# Mutations in a nanobody designed against a PqqD family protein

Target, a PqqD family protein from Eubacteriales (possibly a single domain of it): MEYRVNPNAVYVEVCDEYLLVAVGEARGRLPQLRKLSESGAFIWRELEKGLASESIICAVMQEYEVSCDEAQSGFAAFVSTLMKEGYITESE

Starting nanobody: QVKLEESGGGLVQAGGSLRLSCAASGSTFAFNTMGWFRQAPGKEREFVADIDFFFSDQYYADSVKGRFTIYRDNYKNTVYLQMNSLKPEDTAVYYCNARNSASRKEYWGQGTQVTVSS

A model of the two together, with the target as the first chain:
Amino acid sequence: MEYRVNPNAVYVEVCDEYLLVAVGEARGRLPQLRKLSESGAFIWRELEKGLASESIICAVMQEYEVSCDEAQSGFAAFVSTLMKEGYITESE
Amino acid sequence: QVKLEESGGGLVQAGGSLRLSCAASGSTFAFNTMGWFRQAPGKEREFVADIDFFFSDQYYADSVKGRFTIYRDNYKNTVYLQMNSLKPEDTAVYYCNARNSASRKEYWGQGTQVTVSS
Repeated sequence: MEYRVNPNAVYVEVCDEYLLVAVGEARGRLPQLRKLSESGAFIWRELEKGLASESIICAVMQEYEVSCDEAQSGFAAFVSTLMKEGYITESE
Repeated sequence: QVKLEESGGGLVQAGGSLRLSCAASGSTFAFNTMGWFRQAPGKEREFVADIDFFFSDQYYADSVKGRFTIYRDNYKNTVYLQMNSLKPEDTAVYYCNARNSASRKEYWGQGTQVTVSS
């Protein structure tokens, strides 16, 4: 499964914070700022690359030294929220 | 298996402060939300506060807004509940809770007693 990030949700790092900034048409539909944790930011950057879910789950397993089940569960929880809030959509 | 270990409860006079801690075994990815519920004698368990581990969103029950602060350690599966301006009605057993919204797995601690005297 591939996802497409909202082009009007811009990722920035400022003073050790990880942020999604709503620009353009997203300003009135998304929060002006949406804070991500370090692990949320890691997954977001992988989604921005347009990688398939399996590749992102592998990257999580390597970066955080977690099992496949843990990485799948965490990825699924994060993606579910991102889709619900309009930050990503399914490509296929 | 996720295990939750609470600490920091006790007896305090009204207007005082306490800080609760909850340490979870396992990785950040075992669950995406950690927080606190409480249960006073004769009452149903109620939500107090939680924090999302991917978004760092903090949510509070109306009864504790402005008095309680939830926060996490950046490198651990540990959350803290700073409780200020405590009132006798805050007296309860406080339970740590962790959840994964995708798998719907849920974990509870054994609880820690907070008693606020007049």

The site comprised a strand carrying target R34 and K35, the following loop at L36 and S37, and a largely hydrophobic helical surface that included target G40, I43, V60, Y64, G74, A77, F78, T81 and L82. The nanobody initially met it with F29 and N32 in CDR1, F53 through D57 in CDR2, and A102 in CDR3. Residues are numbered sequentially along each chain, not by an antibody scheme.

All structures and binding effects described here were computed, and none was measured in a laboratory. Each variant was built on the running best, initially the starting nanobody, and compared with it. Mutations always refer to the binder.

1. For the S27T, F55V, A102G variant, the interface was predicted to bind far worse. T27 in CDR1 gained a hydrogen bond to target E70, but the shorter V55 no longer reached target F78, and G102 lost the alanine's contact with target A76 and A77. The lost hydrophobic packing may have outweighed the new bond.

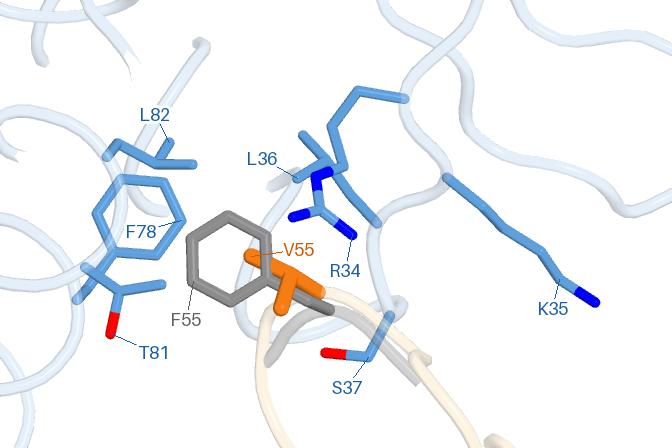
F55V beside target L36, F78, T81 and L82, with the old side chain gray, the new one orange and target residues blue. The close-ups each come from a single predicted structure, whose polar contacts are dashed; the discussion ignores those that don't recur across predictions.

2. For S27H, F29Y and F54T together, the computed verdict was strongly unfavorable. Binder F29 had rested against target V60, Y64, V66, E70 and G74, and binder F54 against target S39, G40, G74 and F78. The variant could not be placed reliably, so its contacts were unknown. Adding a hydroxyl to one ring and removing the other may have disturbed both patches.

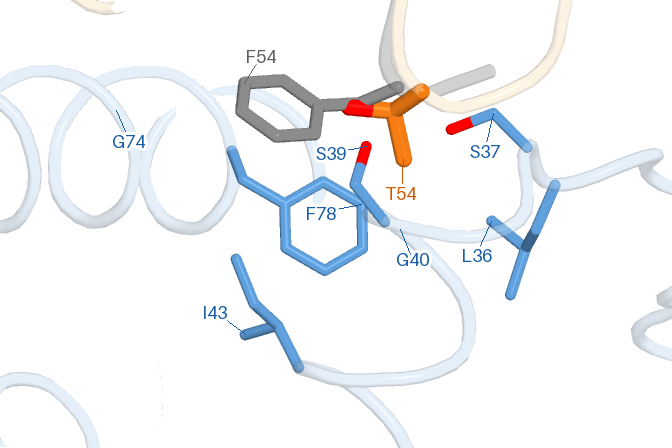
F54T overlaid on the earlier design's pose, near target S39, G40, G74 and F78.

3. Combining S27N, F29L and F55P sharply lowered predicted affinity. No dependable binding mode emerged. Binder S27 had only grazed the target, whereas F55 had lain against target R34, L36, F78, T81 and L82. Two aromatic rings were removed at once, and proline may also have strained CDR2.

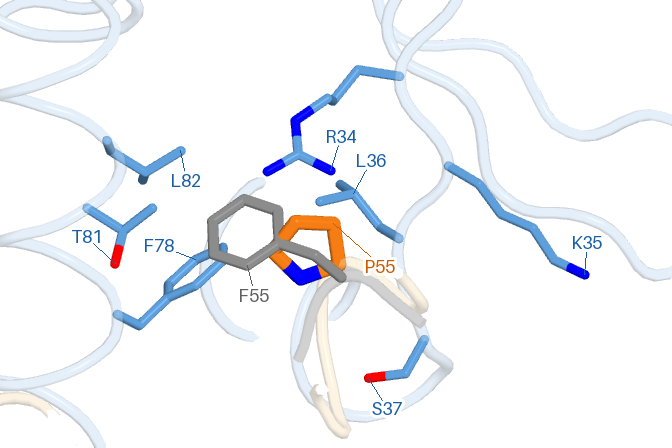
F55P overlaid on the earlier design's pose, near target R34, L36, F78 and L82.

4. The A30K, F54N, A102L variant was expected to bind far worse. Its position on the target was uncertain. Lysine might have complemented target E70, which binder A30 had brushed, but the variant also put a polar amide against target F78 and a bulkier side chain against target A76 and A77.

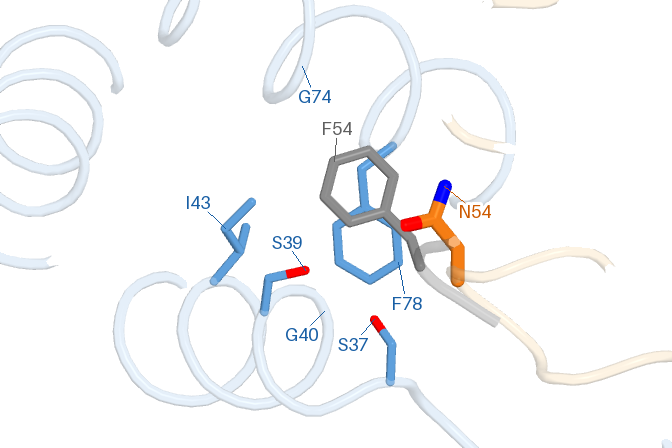
F54N near target G40, I43, G74 and F78.

5. The prediction for S27D, F54Y and S101R was strongly unfavorable. No reliable complex was obtained. Tyrosine kept the ring at binder position 54, but its hydroxyl may not have fitted near target G40 and G74. Aspartate at binder position 27 could also have repelled target E70, while the replaced S101 had only skimmed target A77.

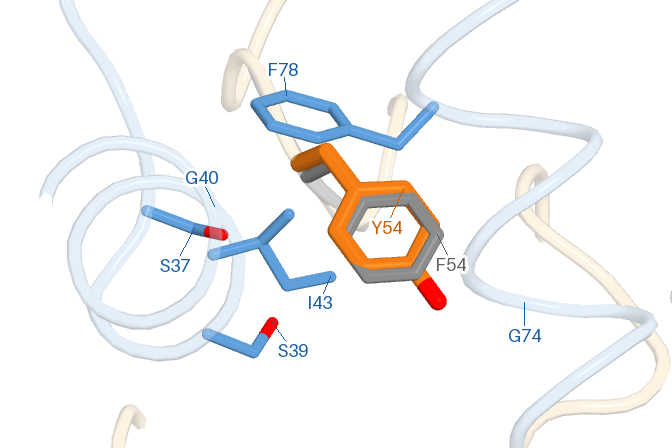
F54Y near target S39, G40, G74 and F78.

6. F55T, N100L and S103Y together greatly reduced modelled affinity. The binding orientation was left unresolved. Small, polar threonine seemed a poor match for target L36, F78 and L82. However, CDR3 also gained bulk, both at N100, which had lightly touched target S73, G74 and A77, and at S103, which had no lasting contact.

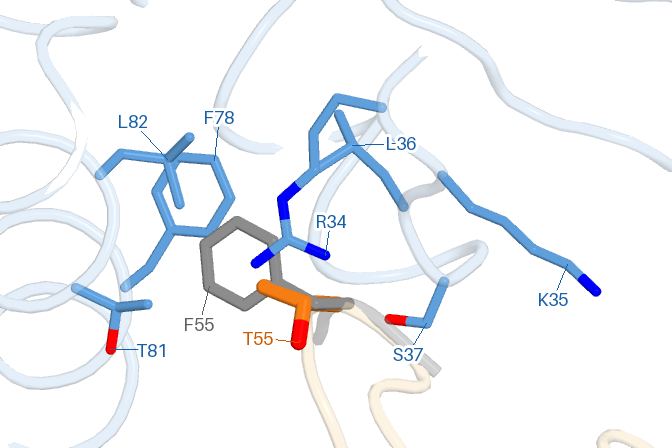
F55T near target L36, F78, T81 and L82.

7. The S56E, A102V, S103T variant was predicted to bind about as well as the running best. Where serine had simply rested against target K35, E56 formed a salt bridge with it and also contacted target S37. V102 retained the packing on target A76 and A77, and T103 grazed target S73. The added charge pair brought no net gain in this combination, and the mutations were not carried forward.

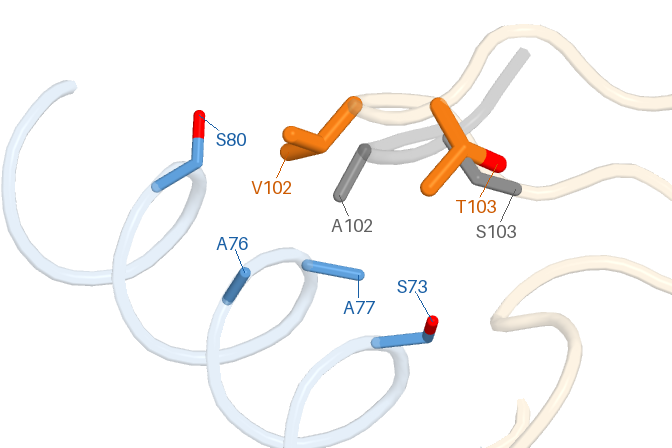
A102V and S103T beside target S73, A76, A77 and S80.

8. For F54N alone, the computed verdict was strongly unfavorable. The nanobody again had no trustworthy placement, so this mutation was sufficient to produce a loss like that of variant 4. Asparagine probably could not replace the broad nonpolar surface that phenylalanine presented to target G40, G74 and F78.

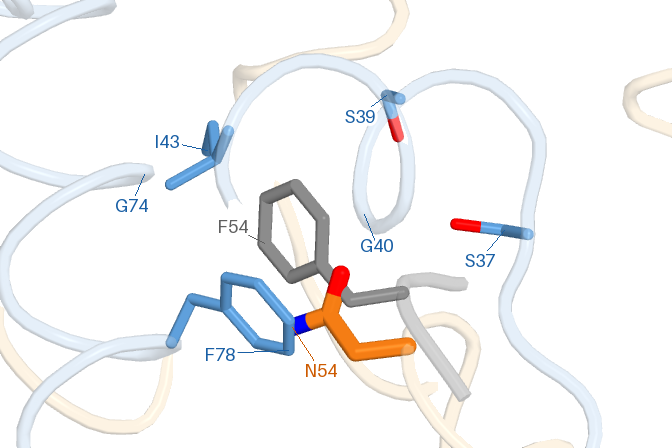
The single mutation F54N near target S37, G40, G74 and F78.

9. F55M left predicted affinity essentially unchanged. Methionine lost the contact with target L36 but still reached target R34, F78, T81 and L82. A long hydrophobic side chain thus appeared adequate here without an aromatic ring. The running best kept F55.

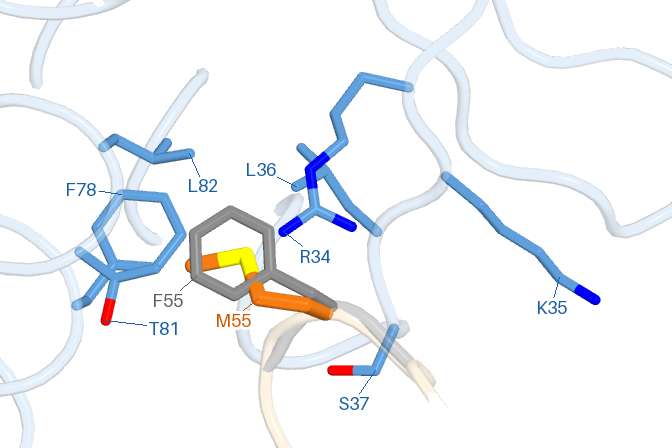
F55M beside target R34, F78, T81 and L82.

10. The Q58T variant was modelled as binding about the same. Neither glutamine nor threonine at this CDR2 position made steady contact with the target, consistent with the neutral result. The starting nanobody remained the running best.

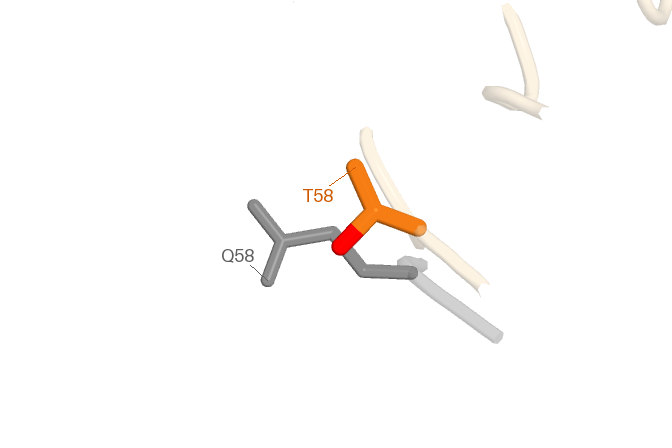
Q58T, with no target residue close enough to be drawn.

11. For T28Y, F54H and S56Y, the predicted effect was strongly unfavorable. Y28 in CDR1 made a new contact with target S39, and Y56 lay against target K35 and S37. H54 preserved the backbone hydrogen bonds to target S37 and the packing on F78, and it hydrogen-bonded to target S39, but it lost target G40 and G74. The smaller, more polar ring was a plausible cause, although it was not tested alone.

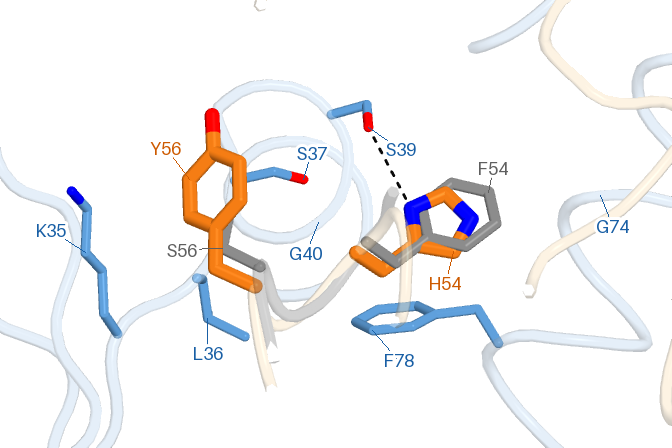
F54H and S56Y beside target K35, S37, S39 and F78.

12. Together, T28I, S56E and Q58T raised predicted affinity. E56 again paired with target K35 and contacted target S37. I28 lightly touched target S39, which threonine had not, while T58 stayed clear of the target. Binder S27 also settled against target V66. Because Q58T had been neutral alone and S56E had appeared in a neutral combination, no single mutation could be credited. All three were carried forward in the new running best.

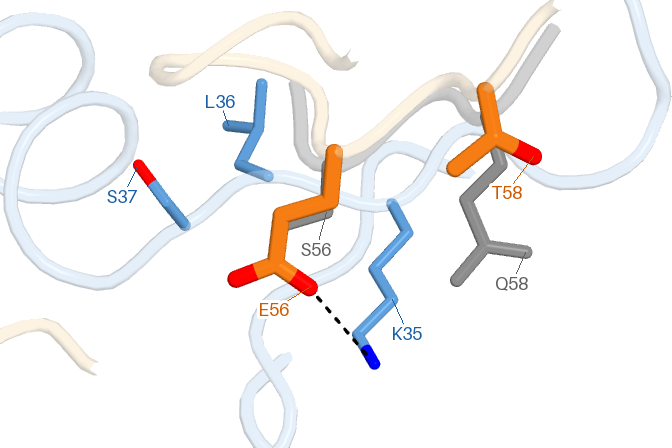
S56E and Q58T, with target K35, L36 and S37.

13. The N32G, F55L, A102S variant was predicted to bind far worse. G32 lost the asparagine's contact with target A77, whereas S102 still met target A76 and A77. L55 kept the same partners as the tolerated methionine of variant 9. This cast suspicion on the lost packing or added flexibility at binder position 32, though the other mutations could not be excluded.

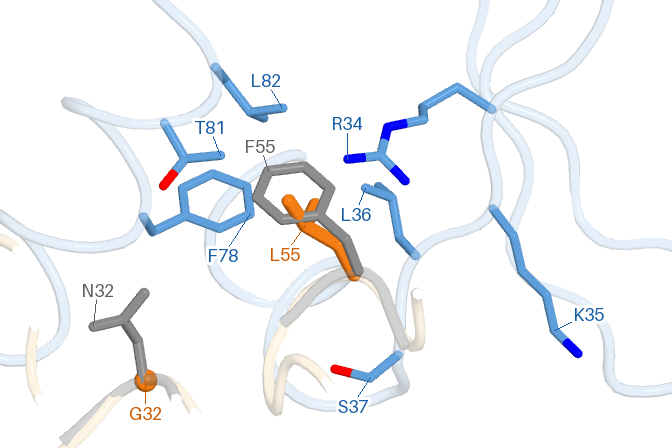
F55L and N32G, with target R34, F78, T81 and L82.

14. For F54M, the computed verdict was unfavorable. Methionine maintained the backbone hydrogen bonds to target S37 and the packing on target S39, G74 and F78, but no longer covered G40. The loss was milder than with asparagine, suggesting that hydrophobicity met part of the requirement and a flat ring fitted the glycine-lined surface better.

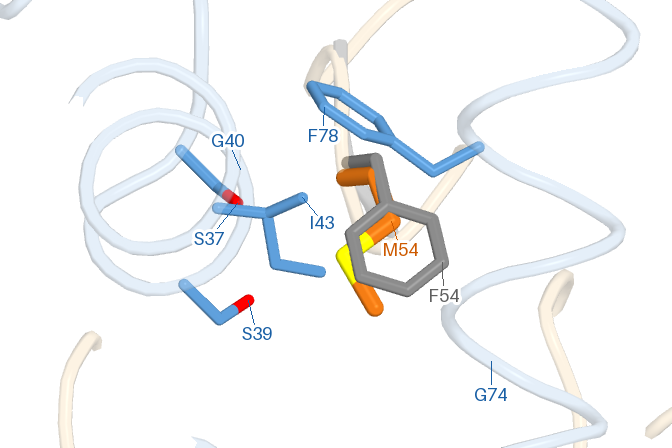
F54M near target S39, G40, G74 and F78.

15. S27N, F29T and F55H together sharply lowered expected affinity. The complex could not be modelled with confidence. In the running best, binder S27 had packed against target V66 and E70, while F29 had covered the patch around target V60 and Y64 and made a backbone hydrogen bond with target G74. More polar side chains at binder positions 29 and 55 probably weakened both hydrophobic contacts.

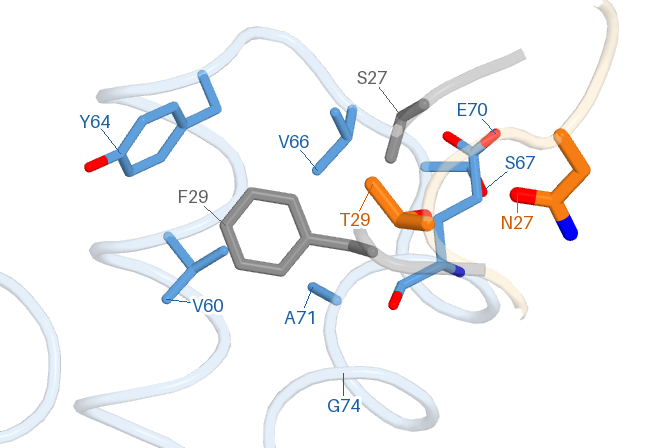
F29T and S27N overlaid on the earlier design's pose, near target V60, Y64, V66 and E70.

16. The F53L variant was predicted to bind much like the running best. Both residues hydrogen-bonded to target S37 through the backbone, which probably explained why this ring was dispensable. The mutation was not retained.

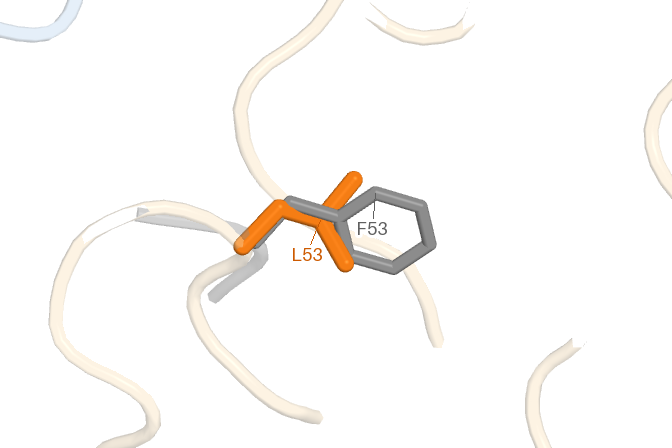
F53L, with no target residue close enough to be drawn.

17. The computed verdict on T33V was favorable. Neither residue at this CDR1 position made steady contact with the target, but binder F54 now also packed against target I43. Replacing the hydroxyl with a methyl group may have adjusted how the loops were supported, although the contacts did not establish a mechanism. This variant became the running best.

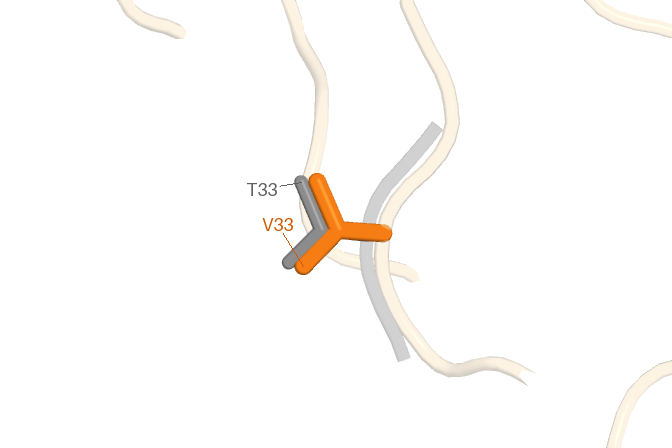
T33V, with no target residue close enough to be drawn.

18. A30G had little effect on predicted affinity. Alanine had only grazed target E70 and S73, and glycine kept the light contact with E70, so the methyl group apparently contributed little. The mutation was not carried forward.

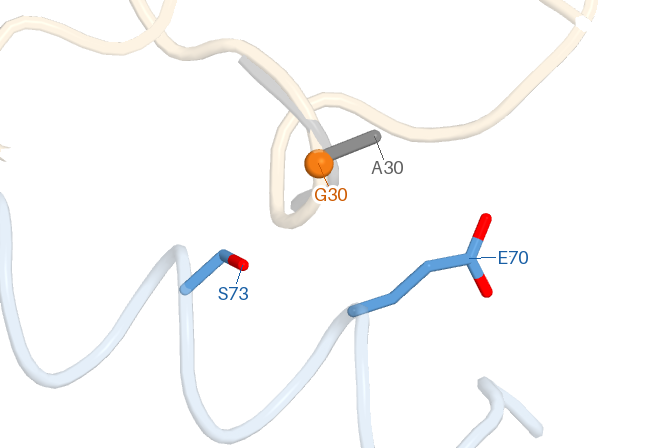
A30G beside target E70 and S73.

The best design overall was variant 17, which carried T28I, T33V, S56E and Q58T. It had a confidently modelled interface and was predicted to bind far better than the starting nanobody.

Final sequence: QVKLEESGGGLVQAGGSLRLSCAASGSIFAFNVMGWFRQAPGKEREFVADIDFFFEDTYYADSVKGRFTIYRDNYKNTVYLQMNSLKPEDTAVYYCNARNSASRKEYWGQGTQVTVSS

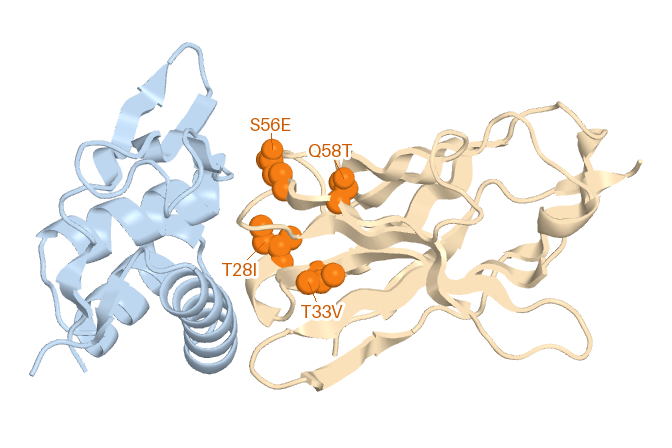
The final complex, with the target pale blue, the binder pale orange and side chains that differ from the start shown as orange spheres.

For this target, the predictions favored large hydrophobic side chains at three binder positions. Position 54 was best served by phenylalanine, which lay against target G40, I43, G74 and F78 while its backbone bonded to target S37. Position 55 accepted phenylalanine or methionine, both long enough to reach target F78 and L82. F29 covered target V60 and Y64, and every variant replacing it fared far worse, though always alongside other mutations.

Around this core, the favored design paired acidic E56 and D57 with target K35 and R34, although D57 also lay near the like-charged target E85. It kept N32 and A102 against target A77, and N100 hydrogen-bonded to the backbone of target S73. Valine was preferred to threonine at binder position 33, and positions 30, 53 and 58 tolerated the substitutions tested singly. The predictions argued most clearly against replacing F54. Less directly, they disfavored small or polar residues at binder positions 29 and 55, glycine at 32 or 102, and trading hydrophobic packing for an extra hydrogen bond.